# Nanobody variants against a GIY-YIG nuclease superfamily protein

The target is a GIY-YIG nuclease superfamily protein from Bacteroidota.

Target sequence: MFTVYILYSHKFNQIYIGYTSDLPNRFLSHNELATKGHTIKYRPWVIAYTEEYQSKTEAIKRENYLKSTQGRKFARDIIQEKFDSPDG

Starting nanobody, numbered sequentially along the chain: QLQLVETGGGLVKPGGSLRLSCVVSGFSLFRPTMAWVRQAPGKELEWVSTIFLRRNSEYYEDSVRGRFTISTDNAKNTLYLQMSSLKPEDTAVYYCARPNLEGYTGRSHFTPWGQGTQVTVSS

Predicted complex (target, then binder):
Amino acid sequence: MFTVYILYSHKFNQIYIGYTSDLPNRFLSHNELATKGHTIKYRPWVIAYTEEYQSKTEAIKRENYLKSTQGRKFARDIIQEKFDSPDG
Amino acid sequence: QLQLVETGGGLVKPGGSLRLSCVVSGFSLFRPTMAWVRQAPGKELEWVSTIFLRRNSEYYEDSVRGRFTISTDNAKNTLYLQMSSLKPEDTAVYYCARPNLEGYTGRSHFTPWGQGTQVTVSS
């Protein structure tokens, strides 16, 4: 089982896109345990969105889409849908 | 209760067109996000397209971009997928689905609740 995920940093309005076979441990690394890497600059993170795949090939394909220009716009729309209340 | 009923599938030759419909009941399409997913025989579910109604935006998997168009008719509580230039690799059962935006819970993000509609593209 592979999880394609989007992390969101409310404090910095940043997104991170990845995939993993072990989301709980991978998230702890991003948000708490790792001492190097891009994501430590924008802690704290929350998990905003996930998709699950049985095949690594399909997970990589989806991750690549999400990292493209259109995919990053999709990811921002997901963030807006999840965390922003509609005005009035 | 929520029900999703997909229709419009069938057998077509390569290069053909179909329009799929998904009628939603027990739930208003005033909700901002709906998707189409598909499952080929022996394969897992594959995302096809998503529409964000509040943001007026649409997104497509790369292999269908330019050939498929997602749309809605809110008065009829209906989601559409217009498919053109169909290829044998588009053969699948197509489901409309609501993306799960609740965050990580170990649940699938695409939850097809209808029976789906079979699309078969064969020469």

All structures and shifts in binding described here are computed predictions, not measurements.

## CDR2, CDR3 and neighbouring CDR1

Problem: The starting design is the first reference. Its Tyr59, in CDR2, lies against target Lys73, Phe74 and Asp77, hydrogen bonding to Asp77 and the Lys73 backbone. Its Gly106 and Arg107, in CDR3, graze target Glu52. What do Tyr59Met, Gly106Asn and Arg107Glu do together?

Solution: The variant is predicted to bind far worse. It cannot be placed reliably on the target, so no contacts explain the result. Losing the tyrosine hydroxyl and bringing an acid near target Glu52 are both plausible costs.

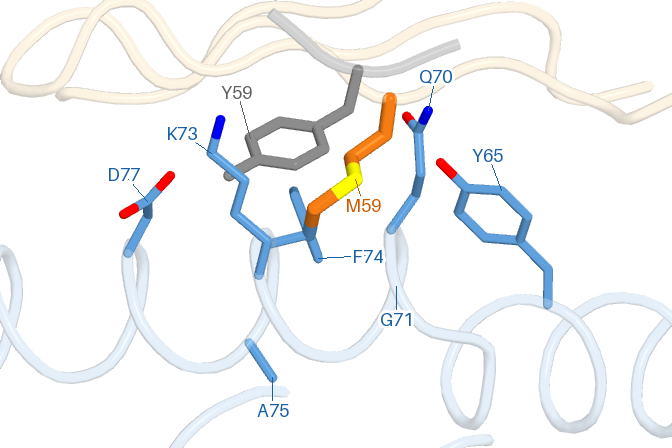
Tyr59Met near target Lys73, Phe74 and Asp77, with the old side chain gray, the new one orange and target residues blue. Each close-up shows one of several predicted models, with close polar atoms joined by dashes; only those that persist from model to model count as bonds in the text.

Problem: Binder Thr33, in CDR1, makes only light contact with target Glu81, as does binder Arg107 with target Glu52 and binder Phe110 with target Tyr49 and Glu51. How does a variant with Thr33Val, Arg107Gly and Phe110Trp fare?

Solution: The modelled interface improves, and this variant becomes the reference. Val33 now rests against target Glu81, and Trp110 against target Glu51. Better packing on the carbon portions of these glutamates may be the reason, though no single change can take the credit.

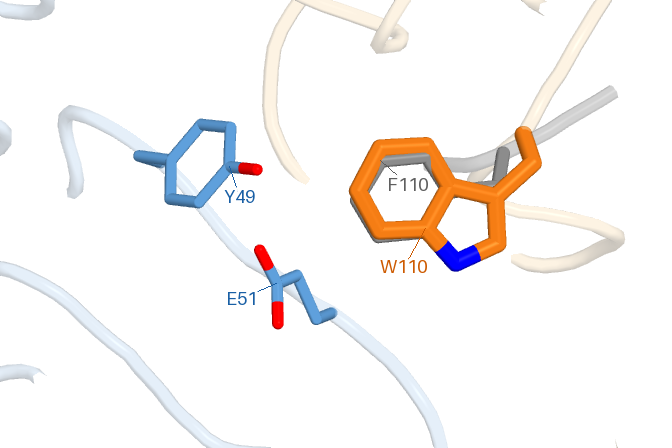
Phe110Trp beside target Tyr49 and Glu51.

Problem: Neither Leu53 in CDR2 nor Ser108 in CDR3 holds a lasting contact with the target. What follows from Leu53Pro and Ser108Leu?

Solution: The predicted effect is positive, and both changes enter the reference. Leu108 meets target Glu51 and forms a backbone-to-backbone hydrogen bond with target Thr50, while binder His109 gives up its contacts with target Tyr49 and Thr50. The binder's Gly103 backbone gains a bond to target Lys82. CDR3 seems to settle differently along the target strand, although Pro53, still without a partner, could help indirectly.

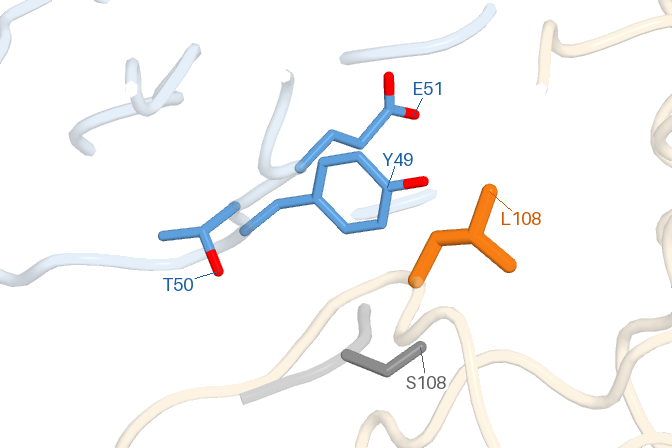
Ser108Leu by target Tyr49, Thr50 and Glu51, with the old binder laid onto the new pose.

## CDR1 and CDR3 across the target's helix and strand

Problem: Binder Val33 rests on Glu81 in a target helix, and binder Thr105 brushes Ile47 and Thr50 in a target strand. What is the effect of Val33Lys with Thr105Tyr?

Solution: The modelled interface deteriorates sharply. Lys33 reaches target Ile78, and Tyr105 covers target Leu23, Ile47 and Thr50. However, the binder loses Arg54's salt bridge to target Glu81, Leu101's contact with target Ile78 and Gly103's bond to target Lys82. The larger side chains probably displace their neighbours.

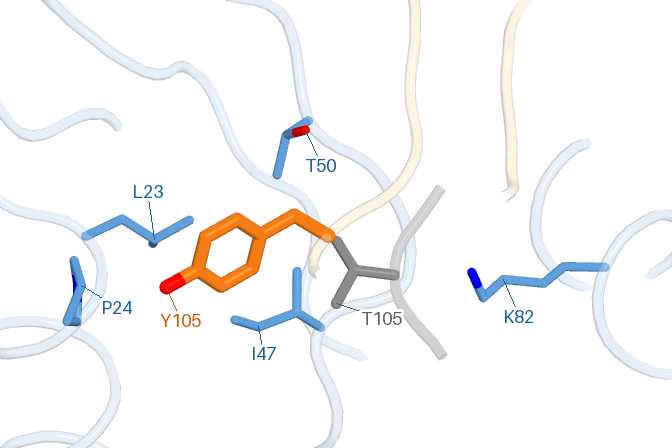
Thr105Tyr among target Leu23, Ile47 and Thr50.

Problem: Binder Leu101 sits against target Tyr49 and Ile78, its backbone bonded to target Lys82, while binder Gly107 skims target Tyr49 and Thr50. How do Leu101Ile and Gly107Arg compare with the reference?

Solution: This pair is predicted to bind worse. Ile101 keeps the backbone bond and touches target Ile78, Glu81 and Lys82, but no longer Tyr49. Arg107 finds no stable partner. Leucine, which branches farther from the backbone, may span strand and helix better, though the arginine could share the blame.

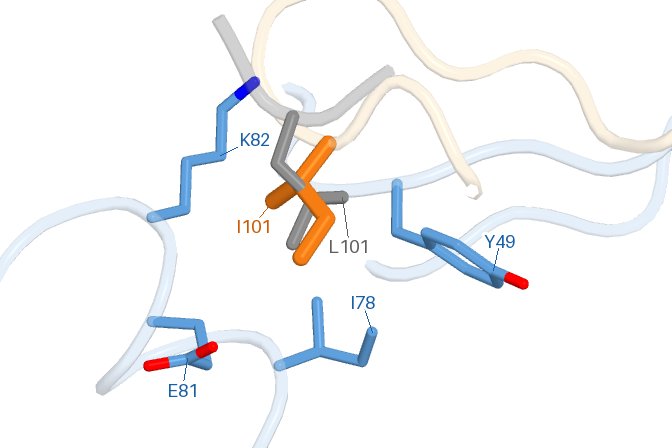
Leu101Ile with target Tyr49, Ile78, Glu81 and Lys82.

Problem: Binder Glu102 has no persistent target contact, whereas binder Leu108 pairs with the backbone of target Thr50 and leans on target Glu51. What happens with Glu102Gly and Leu108Ser?

Solution: The predicted effect is negative. Gly102 bonds through its backbone to target Lys82, but binder Gly103 loses that same interaction. Ser108 still makes a backbone bond to target Thr50, without the leucine's packing. Reduced packing and a more flexible loop are both possible causes.

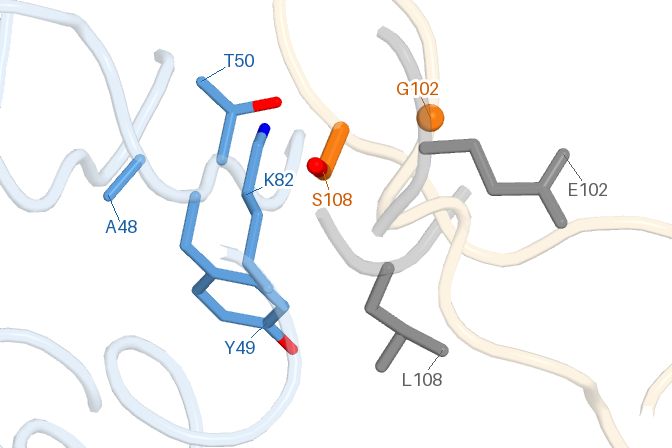
Leu108Ser and Glu102Gly near target Thr50 and Lys82, with the old binder laid onto the new pose.

Problem: Binder Leu29, in CDR1, does not engage the target steadily, and binder Tyr104 only grazes target Ile47 and Lys82. What do Leu29Ile and Tyr104Ile bring?

Solution: The modelled interface deteriorates. Each isoleucine makes as little contact as the residue it replaces, so direct contacts do not explain the result. Binder Val33 does lose its hold on target Glu81, which hints at a shift in CDR1.

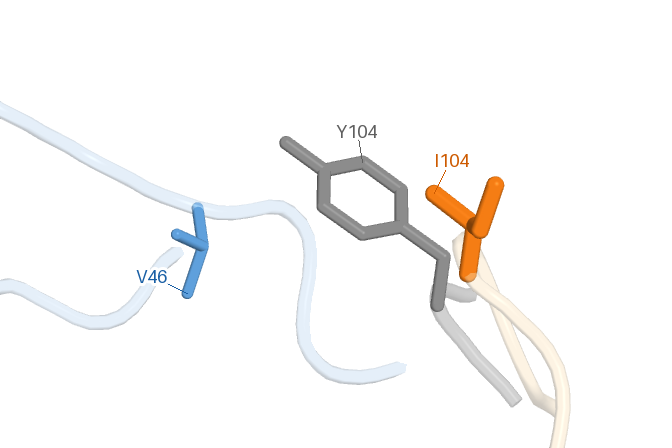
Tyr104Ile near target Val46.

## CDR2 on the helix, CDR3 on the strand

Problem: Binder Tyr59 engages target Lys73, Phe74 and Asp77. In CDR3, Gly103 bonds to target Lys82, and Leu108 holds target Thr50 and Glu51. What results from Tyr59Ser, Gly103Tyr and Leu108Asn?

Solution: The predicted effect is strongly negative. Ser59 touches only target Phe74, and neither Tyr103 nor Asn108 keeps a steady contact. Binder Trp47 gains packing on target Phe74, and binder Ser57 and Glu58 bond to target Lys73. These gains apparently cannot replace the aromatic ring and the CDR3 backbone bonds.

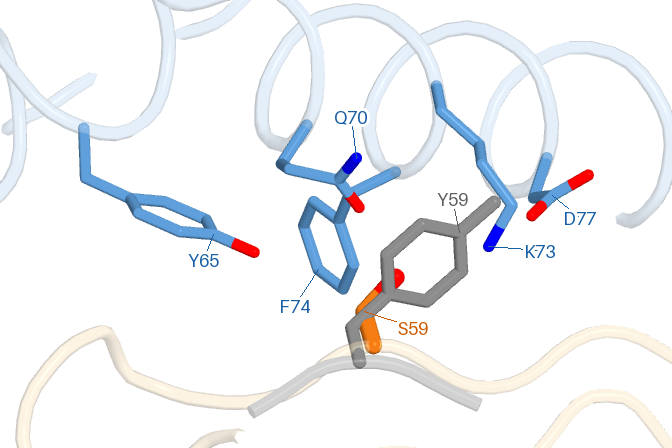
Tyr59Ser facing target Lys73, Phe74 and Asp77.

Problem: In CDR2, Arg54 forms a salt bridge with target Glu81, and Arg55 lies along target Asp77 and Gln80. Binder Gly107 skims target Tyr49 and Thr50. How does the design respond to Arg54Ile, Arg55His and Gly107Ile?

Solution: It is predicted to bind much worse. His55 retains the packing and hydrogen bonds to target Gln80 and Glu81, but Ile54 has no stable partner and Ile107 merely brushes target Glu52. Removing positive charge opposite this acidic helix is the likely cost.

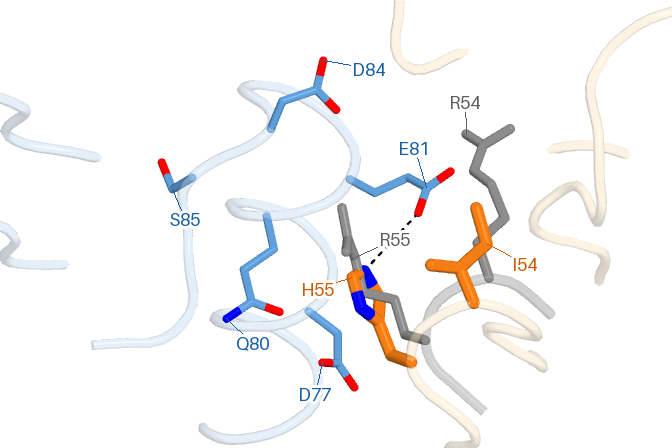
Arg55His and Arg54Ile opposite target Asp77, Gln80 and Glu81.

Problem: Binder Leu29 has no lasting contact, binder Tyr104 grazes target Ile47 and Lys82, and binder Leu108 holds target Thr50 and Glu51. What if Leu29Ile and Tyr104Ile are combined with Leu108Ser?

Solution: Predicted binding is worse than for the reference. Ile104 settles against target Ile47, but Ile29 and Ser108 make no steady contact. The binder also loses Val33's packing on target Glu81 and Gly103's bond to target Lys82, suggesting that both loops sit less securely.

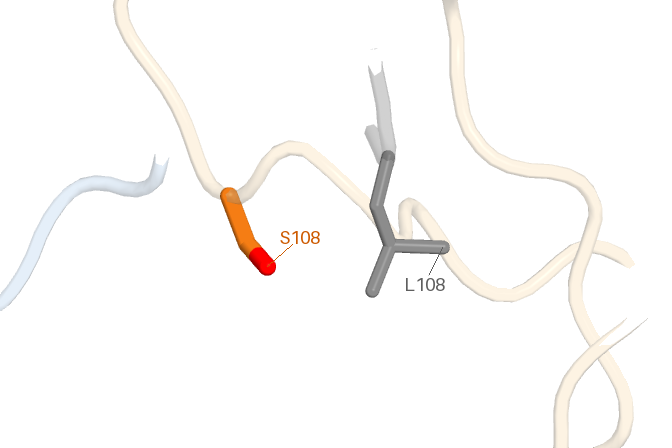
Leu108Ser, with the old binder laid onto the new pose and no target residue close enough to be drawn.

Problem: Binder Tyr59 covers target Lys73, Phe74 and Asp77. Binder Gly106 and Leu108 both pair with the backbone of target Thr50, and the leucine also meets target Glu51. What comes of Tyr59Trp, Gly106Asp and Leu108Lys?

Solution: The modelled interface deteriorates greatly. Trp59 keeps the packing and the bond to target Asp77, and reaches target Gln70, but loses the bond to the target's Lys73 backbone. Asp106 and Lys108 no longer pair with the strand, and binder Gly103 releases target Lys82. These lost bonds probably outweigh new packing by binder Tyr104 and His109.

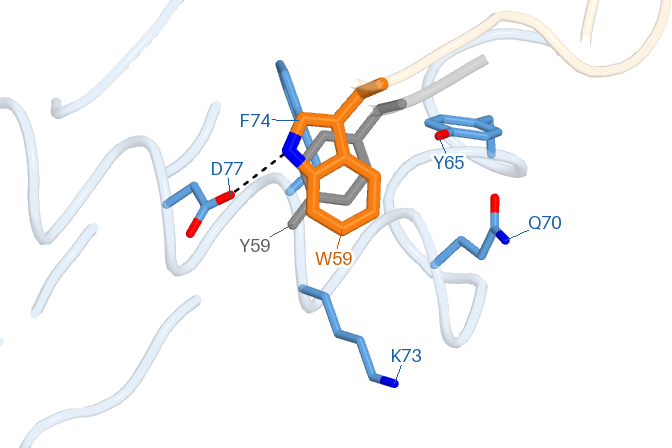
Tyr59Trp against target Gln70, Lys73, Phe74 and Asp77.

Problem: Binder Phe52 spans target Phe74, Asp77, Ile78 and Glu81. Binder Arg54 pairs with that glutamate, and binder Leu108 holds target Thr50 and Glu51. How do Phe52Leu, Arg54Lys and Leu108Asp fare?

Solution: The variant is predicted to bind far worse, even though Lys54 forms salt bridges with target Glu81 and Asp87. Leu52 falls short of target Glu81, Asp108 leaves the strand, and binder Glu44 and Tyr59 lose some contacts. A smaller side chain at 52 and an acid beside the strand's glutamates may both contribute.

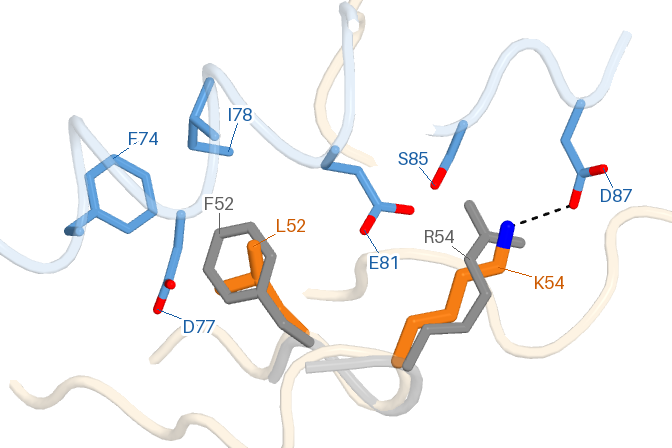
Phe52Leu and Arg54Lys with target Phe74, Ile78, Glu81 and Asp87.

Problem: Binder Arg54 bridges to target Glu81, binder Tyr104 lightly touches target Ile47 and Lys82, and binder Leu29 has no regular partner. What is expected of Leu29Ile, Arg54Pro and Tyr104Thr?

Solution: A large negative effect is predicted. Pro54 cannot form the salt bridge, while Ile29 and Thr104 add no contacts. As in the earlier variants carrying Leu29Ile, binder Val33 also slips off target Glu81. The loosened grip on this glutamate is a likely cause.

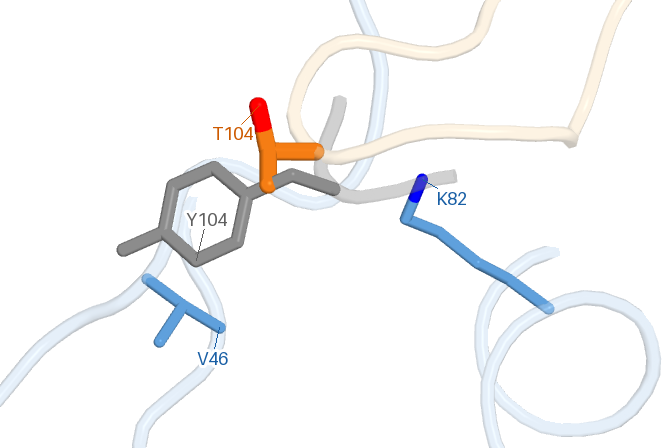
Tyr104Thr near target Val46 and Lys82.

Problem: Binder Arg54 pairs with target Glu81, and binder Arg55 runs along target Asp77 and Gln80. What happens with Arg54Trp and Arg55Asn?

Solution: The modelled interface deteriorates markedly. Trp54 lies on target Gln80 and Glu81 and hydrogen bonds to the latter, while Asn55 bonds to target Asp77. Neutral hydrogen bonds appear to be a poor substitute for the arginines on this acidic surface.

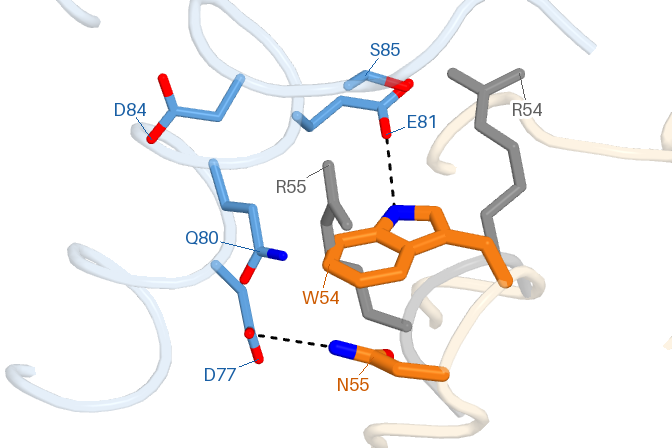
Arg55Asn and Arg54Trp beside target Asp77, Gln80 and Glu81.

Problem: Binder Phe52 covers target Phe74, Asp77, Ile78 and Glu81. The backbones of binder Gly103 and Gly106 bond to target Lys82 and Thr50, respectively. What do Phe52Tyr, Gly103Phe and Gly106Phe do?

Solution: Predicted binding is far worse, and no trustworthy arrangement of the complex emerges to show why. Bulky rings may prevent the loop shapes that glycine allows, or the added hydroxyl may fit poorly against the helix.

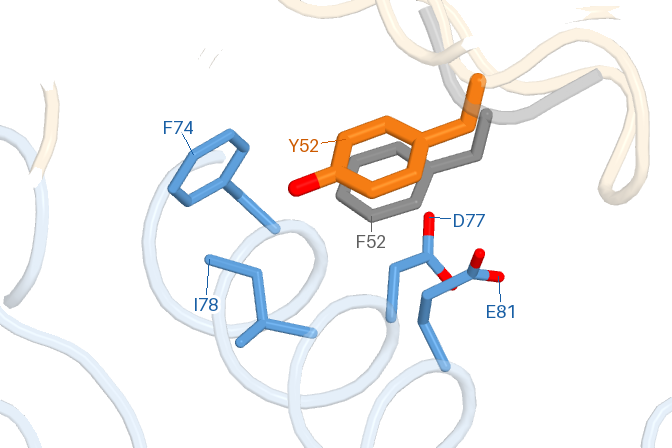
Phe52Tyr with target Phe74, Asp77, Ile78 and Glu81.

Problem: Binder Phe52 reaches along the helix from target Phe74 to Glu81, and binder Arg55 contacts target Asp77 and Gln80. What follows from Phe52Ile and Arg55Ser?

Solution: The predicted effect is negative. Ile52 misses target Glu81, and Ser55 keeps only target Asp77. Binder Val33 and Arg54 gain some packing, but binder Tyr59 no longer rests on target Asp77. The shorter side chains probably cover the helix less completely.

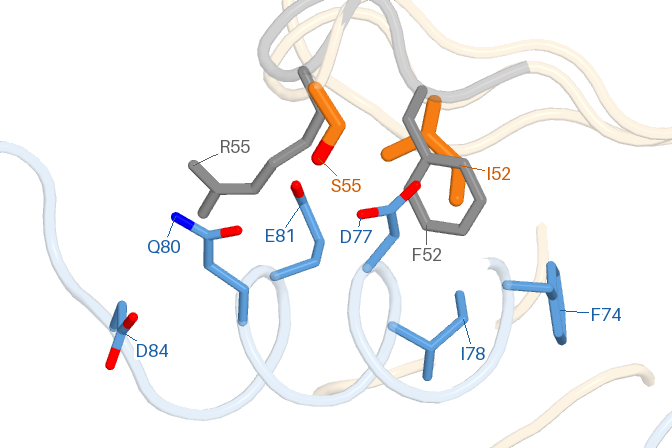
Phe52Ile and Arg55Ser by target Phe74, Asp77, Gln80 and Glu81.

## CDR3 along the target strand

Problem: Binder Tyr104 grazes target Ile47 and Lys82, binder Gly107 skims target Tyr49 and Thr50, and binder Trp110 has no steady contact in the current reference. How do Tyr104Ile, Gly107Lys and Trp110Leu fare?

Solution: The variant is predicted to bind better and becomes the reference. Lys107 lies against target Glu52 and forms a salt bridge with it, Leu110 meets target Tyr53, and the Ile104 backbone bonds to target Lys82. Binder Gly106 also pairs with the backbone of target Ala48. Since Tyr104Ile appears in poorer variants too, the gain may depend on the combination.

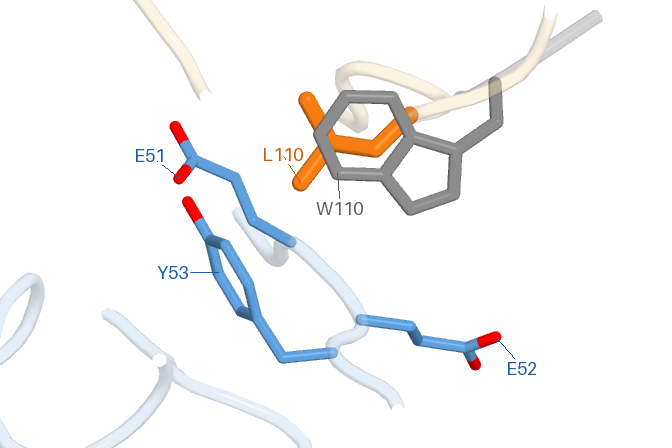
Trp110Leu next to target Glu51, Glu52 and Tyr53.

Problem: Binder Ile104 bonds through its backbone to target Lys82. Binder Leu108 now rests on target Tyr49 while pairing with target Thr50. What is the effect of Ile104Tyr and Leu108Gly?

Solution: The modelled interface deteriorates. Tyr104 lies against target Leu23 and Thr50, the Gly108 backbone bonds to target Glu52, and binder His109 takes over at target Tyr49 and Thr50. The loop seems to slide along the strand, costing binder positions 103 and 104 their bonds to target Lys82.

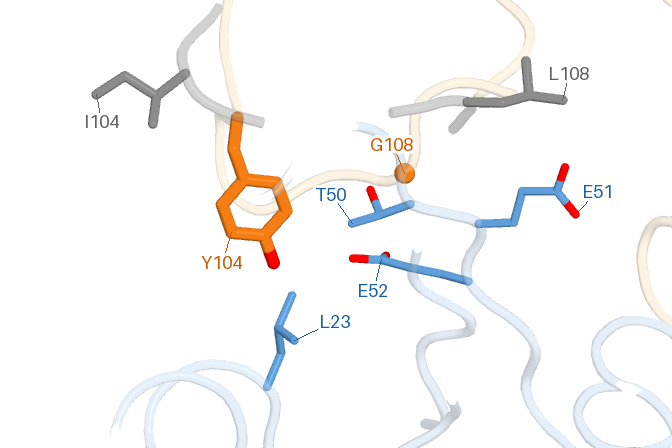
Leu108Gly and Ile104Tyr near target Leu23, Thr50 and Glu52, with the old binder laid onto the new pose.

Problem: In CDR3, Lys107 pairs with target Glu52, Leu108 holds target Tyr49 and Thr50, and Leu110 touches target Tyr53. What results from Lys107Asn, Leu108Arg and Leu110Phe?

Solution: The predicted effect is strongly negative. Arg108 takes over the salt bridge to target Glu52 but gives up the leucine's contacts, and Asn107 and Phe110 have no stable partners. Binder Ile104 and Thr105 also release target Lys82 and Ile47. A relocated charge pair apparently cannot make up for the loop's lost fit.

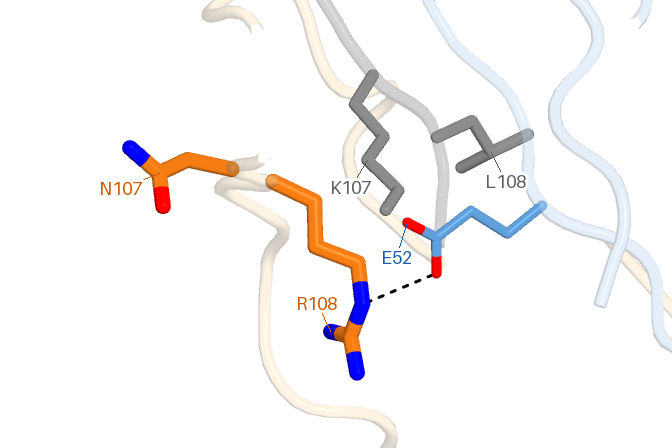
Leu108Arg and Lys107Asn by target Glu52, with the old binder laid onto the new pose.

## The whole interface

The best design is the reference formed by Tyr104Ile, Gly107Lys and Trp110Leu. It is predicted to bind far better than the start, from which it differs by Thr33Val, Leu53Pro, Tyr104Ile, Arg107Lys, Ser108Leu and Phe110Leu.

Final sequence: QLQLVETGGGLVKPGGSLRLSCVVSGFSLFRPVMAWVRQAPGKELEWVSTIFPRRNSEYYEDSVRGRFTISTDNAKNTLYLQMSSLKPEDTAVYYCARPNLEGITGKLHLTPWGQGTQVTVSS

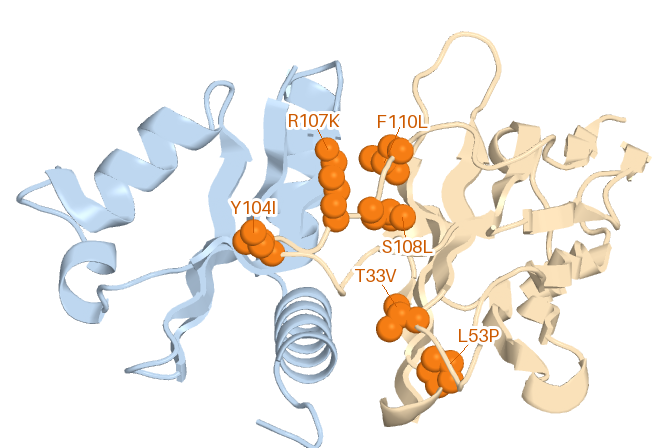
The final complex, with the target pale blue, the binder pale orange and side chains that differ from the start shown as orange spheres.

Along the target helix from Lys73 to Glu81, the predictions favor aromatic binder residues Phe52 and Tyr59, with positively charged Arg54 and Arg55 facing the acids and Val33 alongside. The binder's framework adds contacts that no variant tests directly: Glu44 with target Tyr53 to Ser55, Trp47 with target Arg62 and Tyr65, and Glu46 and Glu61 with target Lys61.

In CDR3, they favor a backbone that can bond to target Ala48, Thr50 and Lys82, with glycine kept at binder positions 103 and 106. Leucines at 101, 108 and 110 supply hydrophobic packing on the target's tyrosines, and Lys107 complements target Glu52.

Variants that strip the CDR2 arginines, replace Phe52 or Tyr59, enlarge those glycines or give up Leu108 are all predicted to bind worse, though each carries several changes. New contacts seldom compensate in the models when they displace CDR3's backbone bonds or the charge pairing on the helix.